Redesigning an antibody against the ribonuclease P protein

The target was the ribonuclease P protein component from Desulfitibacter.

Target sequence: MVYYKKSENFRIGFSVSKKVGNAVVRNKVKRSLREICRKNLHLFPHGYDFIFIARPKIKGFSYQQVEREVVRKLKEVKL

Starting antibody Fv, numbered sequentially along each chain: VH: DVQLVESGGGLVQPGGSLRLSCTVSGISISSLLMTWVRQAPGKGLEYIGYILSSSNTNYADSVKGRFTISKDTSKNTVYLQMNSLRAEDTAVYYCARAVNMYLILALWGQGTLVTVSS VL: DIQMTQSPSTLSASVGDRVTITCQSSQNYSSDFSVSWYQQKPGKAPKLLIYWVDRLRSGVPSRFSGSGSGTEFTLTISSLQPDDFATYYCAGKYLNSPLTFGQGTKLEIK

Predicted structure:
């Protein structure tokens, strides 16, 4: 799930649902999302802040599957 | 709402200089990727260059060394300085907001005409 | 660098027709290649219709669609309306190339 709004700054935030796991699991998911976003910064629309929300379904996905979904969602950002 | 308004176009002799402005309202340019595109009369669109939020710039080969893009965030304005103008630089000049580094041009100004003629 | 070769240069059609405009890139690529389509009416700035090959810009009528892969990309208008008579440009870019426009297709009323 990706949310975005107009901003003078480009910032990326991450929120991981408590239902994804304990603090260790949630921090791992957060680090993976951060790395995926860093690798794909060139896709991000400029002039917005972004918030990525990791829901419990993410537990069944590999890093590569999550990256593919992030890329797909970035390309789906409505213009 | 967000608007881009170009100004500064006009008639200039070959070898002359002209500075175009693109004033943005409704959003700060500080985080935007701003692009210049031109269209010669009756012709297609031609990419000119961009300026990043970091003020790093890129230029098309046809204008490199002659044109300079800059910005003044306090005035929310992007500039195109055009030097050593030639007849083939005659065009309507548009500024545009690019979405990302693939230069998807989501919002355009209405353009300003530059005529380079003796 | 990429060249985008657009065809046809001029297209005459009637309201209600299905029209297709084609843009061919000079390079085949397997990584992300951004193709966008712009509409321009006389005396007006271009406006973005399609981005990322097939994504419809908000507020653009659903009769517009984009498709393509490899070196061939198309813009389709499923049922032409009076407001659709304009000039259309494709544009292509991969990350390290300049943005390159096709030469345009003028869509005229028959």
């Amino acid at each position: 799930m990706v949310y975005y709004k107009k901003s003078e700054n480009f910032r990326i935030g991450f929120s991981v649902s408590k239902k994804v796991g304990n603090a260790v699991v949630r921090n791992k998911v957060k680090r993976s999302l951060r790395e995926i976003c860093r690798k794909n910064l060139h896709l991000f629309p400029h002039g917005y802040d972004f918030i990525f929300i990791a829901r419990p379904k993410i537990k069944g996905f590999s890093y590569q599957q999550v990256e593919r979904e992030v890329v797909r969602k970035l390309k789906e950002v409505k213009l | 709402d967000v608007q881009l308004v170009e100004s500064g176009g006009g008639l200039v002799q070959p070898g002359g200089s002209l500075r175009l402005s693109c004033t943005v309202s409704g959003i700060s340019i500080s985080s935007l990727l701003m692009t210049w595109v031109r269209q010669a009369p009756g012709k297609g669109l031609e990419y000119i260059g961009y300026i990043l939020s970091s003020s790093n710039t890129n230029y098309a080969d046809s204008v490199k060394g002659r044109f300079t893009i800059s910005k003044d965030t306090s005035k929310n304005t992007v500039y195109l300085q055009m030097n050593s103008l030639r007849a083939e630089d005659t065009a309507v000049y548009y500024c545009a907001r690019a979405v990302n580094m693939y230069l998807i041009l989501a919002l355009w100004g209405q353009g300003t005409l530059v005529t380079v003629s003796s | 660098d990429i060249q985008m070769t657009q065809s046809p240069s001029t297209l005459s059609a009637s309201v209600g027709d299905r029209v297709t405009i084609t843009c061919q890139s000079s390079q085949n690529y397997s990584s992300d290649f951004s193709v966008s389509w712009y509409q321009q009416k006389p005396g007006k700035a271009p406006k973005l219709l399609i981005y990322w090959v097939d994504r419809l810009r908000s507020g653009v009528p659903s009769r517009f669609s984009g498709s393509g892969s490899g070196t061939e990309f198309t813009l389709t208008i499923s049922s032409l309306q009076p407001d659709d008579f304009a000039t259309y440009y494709c544009a292509g870019k991969y990350l390290n190339s300049p943005l390159t426009f096709g030469q345009g297709t003028k869509l005229e009323i028959k």

All structures and binding outcomes here were predicted by computer, not measured.

The first trial made heavy M101L/Y102M in CDR-H3 and light L95K in CDR-L3. All three original residues lay against target H42, and the tyrosine also reached target L43. These changes improved predicted affinity, and the variant became the incumbent, the design to build on. All three replacements still touched H42, and heavy L101 added a backbone-to-backbone hydrogen bond to it, which may have outweighed losing the L43 contact.

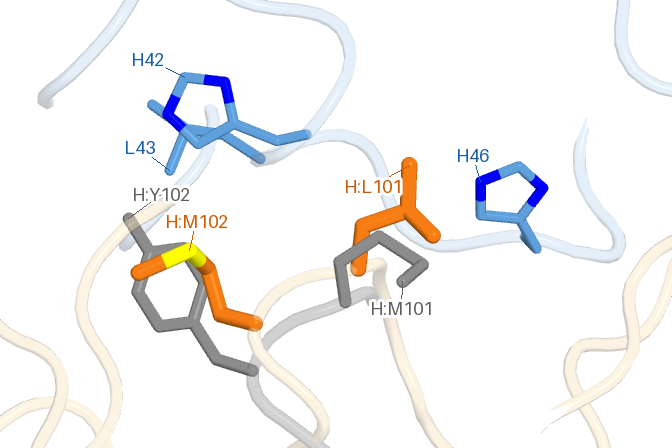
Heavy M101L/Y102M near target H42, L43 and H46, with old side chains gray, new ones orange and target residues blue. The close-ups each come from a single predicted structure, whose polar contacts are dashed; the text goes by what most predictions agree on, which may be fewer bonds.

Next came heavy S30D with light Y51I/R57L. The serine hydrogen-bonded to the backbone of target E8, while both light residues touched target L79, the tyrosine also bonding to its backbone. The variant was predicted to bind about as well as the incumbent, which stayed. The aspartate put like charges together at E8, and light positions 51 and 58 lost their bonds to L79, with surprisingly little net effect.

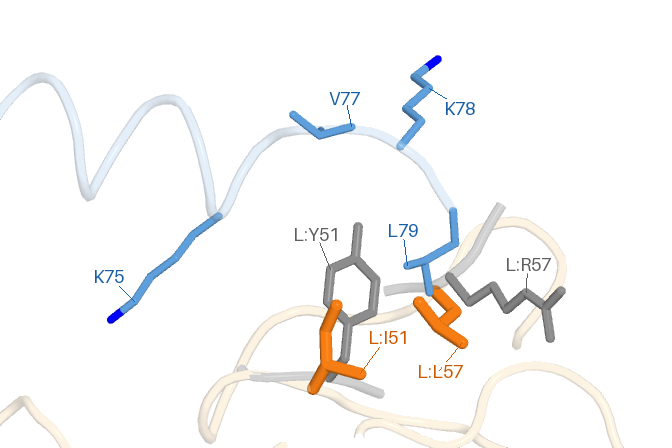
Light Y51I/R57L beside target K75, V77, K78 and L79.

The third trial combined heavy N100D with light S58M/K95H. The old residues had, respectively, bonded to the backbones of target L43 and L79 and touched target H42. Predicted binding fell sharply. No reliable bound arrangement emerged, so contacts could not explain why.

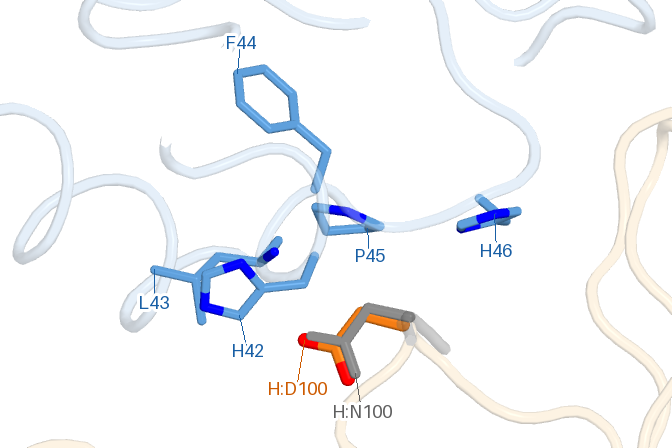
Heavy N100D with target H42 through H46.

Heavy S31N with light Y51M altered a CDR-H1 serine bonded to the backbone of target S7 and E8, and the framework tyrosine on target L79. Modelled binding was essentially unaltered, and neither change was kept. The asparagine reached further, to target F10 and G47, while the light chain lost several L79 contacts, so gains and losses may have cancelled.

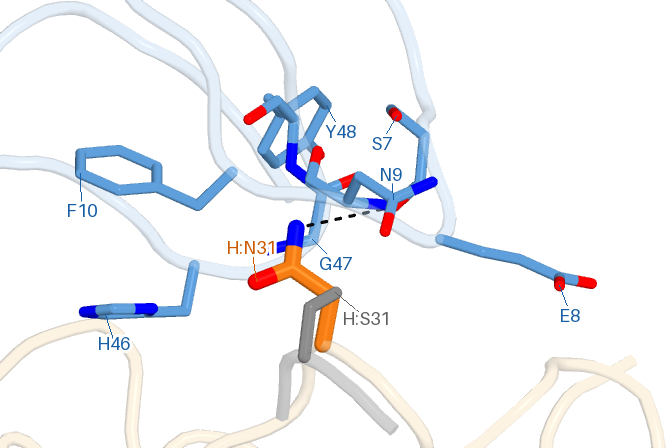
Heavy S31N among target S7 through F10 and H46 through Y48.

The fifth trial made heavy L32Y/V99I and light Y51D. The leucine grazed target H46 and G47, the valine lay against target P45 and L79, and the tyrosine held L79. This binder underperformed the incumbent in the prediction. Isoleucine preserved the valine's contacts and heavy Y32 met G47, but the aspartate let go of L79, a possible cause.

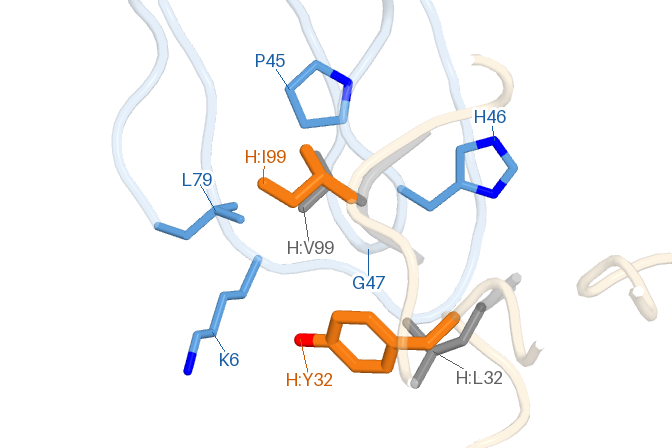
Heavy L32Y/V99I near target P45, H46, G47 and L79.

Heavy L33F with light S58R replaced a leucine touching target H46 and a serine bonded twice to the backbone of target L79. The modelled complex weakened. Phenylalanine still met H46, but arginine kept only one bond, and CDR-H1 lost contacts with target E8 and N9. Either loss could have mattered.

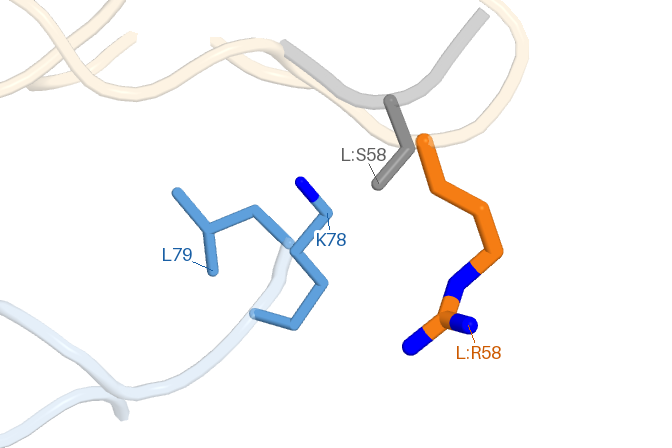
Light S58R beside target K78 and L79.

The seventh trial made heavy S28R and light R57K/Y94Q. The serine touched target E8, the arginine touched target L79, and the tyrosine had no steady partner. Predicted affinity improved, giving a new incumbent. Heavy R28 lay against E8, light K57 only grazed L79, and light D32 gained a hydrogen bond to target H42. Positive charge near the glutamate plausibly helped, though no change was tested alone.

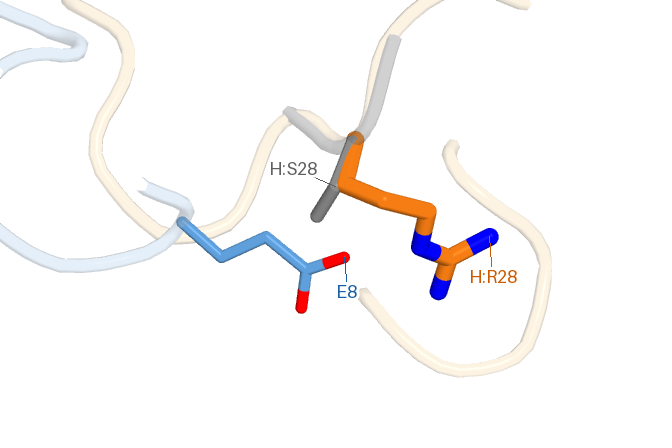
Heavy S28R beside target E8.

Heavy R97Q with light S31D/Y51E followed. The arginine bonded to the backbone of target H46, the serine brushed target K75, and the tyrosine held target L79. Compared with the incumbent, the variant was predicted to bind worse. Light D31 formed a salt bridge with K75, apparently too little to repay the bonds lost at H46 and L79.

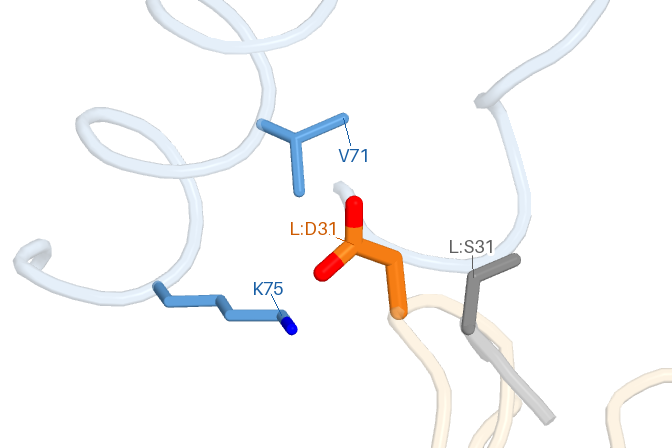
Light S31D with target V71 and K75.

The ninth trial paired the reversion heavy M102Y with light Y29I/P98N. Of the old residues, only the methionine steadily touched the target, at H42. Computed binding dropped steeply. The restored tyrosine regained target L43, while light D32 lost its bond to H42. That hardly explained so large a fall; perhaps the light changes disturbed the shapes of their loops.

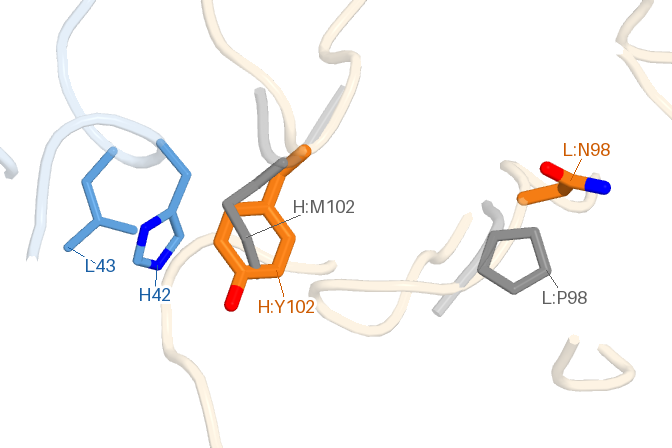
Heavy M102Y and light P98N with target H42 and L43.

Heavy L32F/V99I with light S58K revisited the leucine near target H46 and G47, the valine on target P45 and L79, and the serine bonded to L79. Predicted binding was reduced. Phenylalanine made fuller contact, but isoleucine lost P45 and lysine kept only one bond to L79. As with arginine at light 58, the missing serine hydroxyl may have contributed.

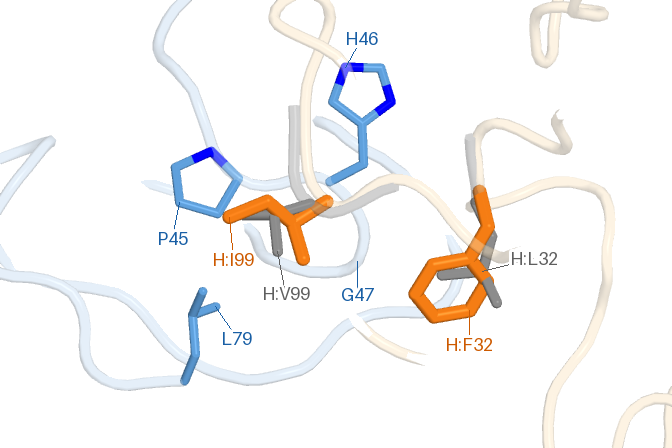
Heavy L32F/V99I near target P45, H46, G47 and L79.

In the eleventh trial, heavy R28L/L52G/I104L changed residues that touched target E8, touched target H46 and grazed target L79, respectively. The binder fell short of the incumbent in predicted binding. Heavy L28 still met E8 but offered no opposite charge, and glycine had no side chain to lay against H46. Both were plausible costs.

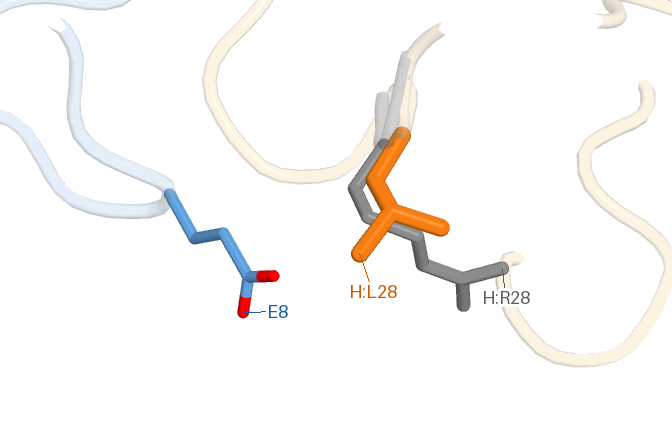
Heavy R28L beside target E8.

Next were heavy N100W/M102L and light K95N. Heavy N100 bonded to the backbone of target L43, and the other two touched target H42, the lysine also bonding to target K39. The modelled complex weakened greatly. Tryptophan kept the L43 bond and touched much more of the target, yet heavy L101 lost its H42 bond and the K39 bond vanished. The bulky ring may have displaced its neighbors.

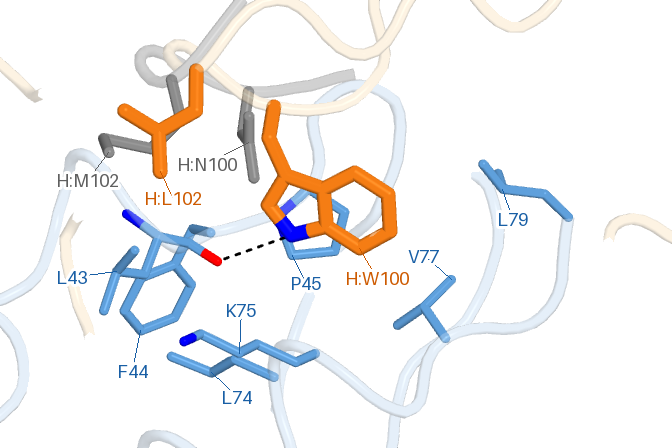
Heavy N100W/M102L among target L43, F44, P45, K75, V77 and L79.

The thirteenth trial made heavy L52M/R97K and light R55V. Both heavy residues contacted target H46, while the light arginine lay along target K75 and E76. The changes lowered predicted affinity. Methionine kept its contact, but lysine and valine made no steady ones, suggesting that both sites benefited from arginine's reach and hydrogen bonding.

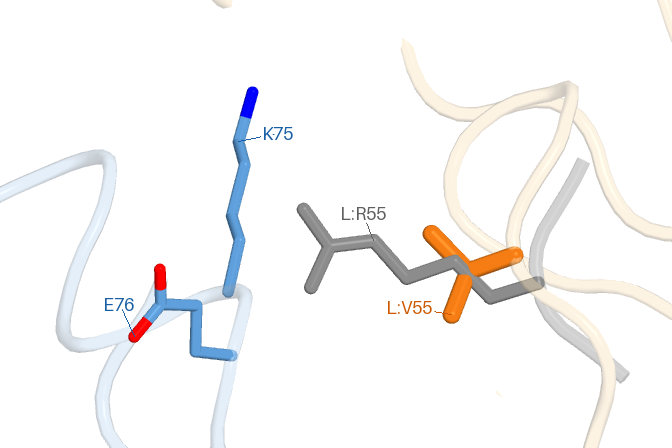
Light R55V beside target K75 and E76.

Heavy L33I/T57I changed a leucine that by then only skimmed target H46 and a CDR-H2 threonine with no steady target contact. The variant was predicted to bind better than the incumbent and replaced it. Heavy I33 settled against H46, and heavy S31 gained a backbone hydrogen bond there. A snugger fit seemed likely, although heavy I57 could have helped indirectly.

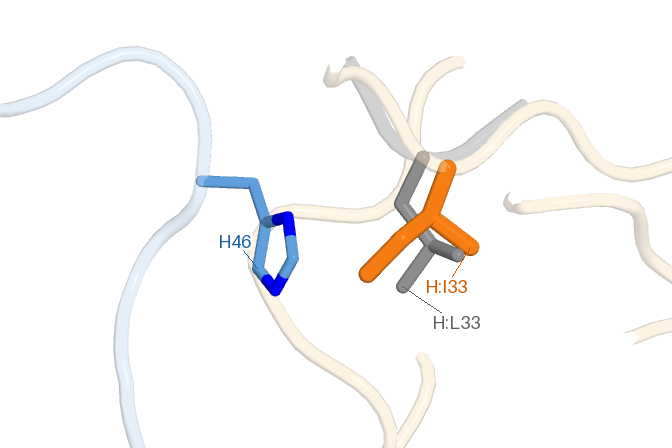
Heavy L33I beside target H46.

Heavy R97I with light D32Y replaced residues hydrogen-bonded to target H46 and H42, respectively. Expected binding went down. The tyrosine rested on target L43 and V71 while the isoleucine found no steady partner, so added nonpolar contact apparently could not replace the two bonds.

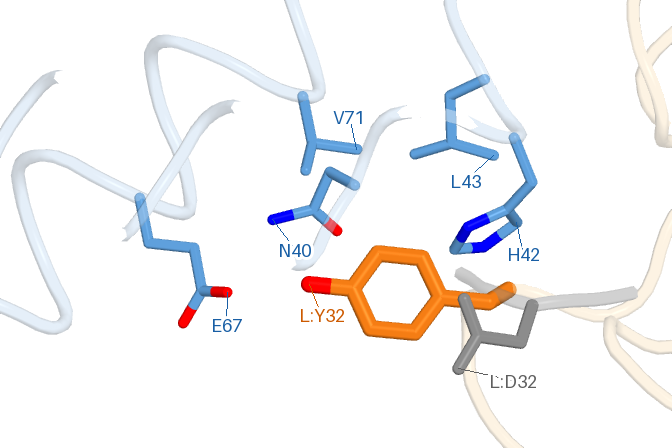
Light D32Y near target H42, L43 and V71.

The best design came from the fourteenth trial and carried heavy S28R/L33I/T57I/M101L/Y102M and light R57K/Y94Q/L95K. It was predicted to bind far better than the start, with moderate confidence in its modelled interface.

Final sequence: VH: DVQLVESGGGLVQPGGSLRLSCTVSGIRISSLIMTWVRQAPGKGLEYIGYILSSSNINYADSVKGRFTISKDTSKNTVYLQMNSLRAEDTAVYYCARAVNLMLILALWGQGTLVTVSS VL: DIQMTQSPSTLSASVGDRVTITCQSSQNYSSDFSVSWYQQKPGKAPKLLIYWVDRLKSGVPSRFSGSGSGTEFTLTISSLQPDDFATYYCAGKQKNSPLTFGQGTKLEIK

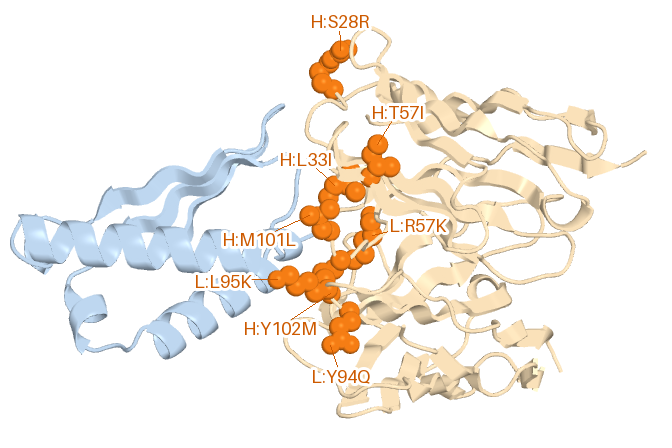
The final complex, with the target pale blue, the binder pale orange and changed side chains as orange spheres.

The predictions favored a binder that hydrogen-bonded to the target's backbone from H42 to H46 and at L79. That meant arginine at heavy 97, a compact asparagine at heavy 100 and serine at light 58, supported by backbone bonds from heavy V99 and L101. Around these, they favored medium-sized nonpolar side chains, with heavy I33 and L52 on target H46 and heavy L101 and M102 on target H42. Charged residues completed the site: heavy R28 by target E8, light D32 and K95 by H42, and light R55 by target K75 and E76.

Light Y51 could give way to isoleucine or methionine without a clear net cost, whereas variants with acidic residues there fared worse. The predictions also argued against aromatics at heavy 32 or 33, and against trading hydrogen bonds for bulk. Because every trial combined changes, each preference for a single position remained an inference.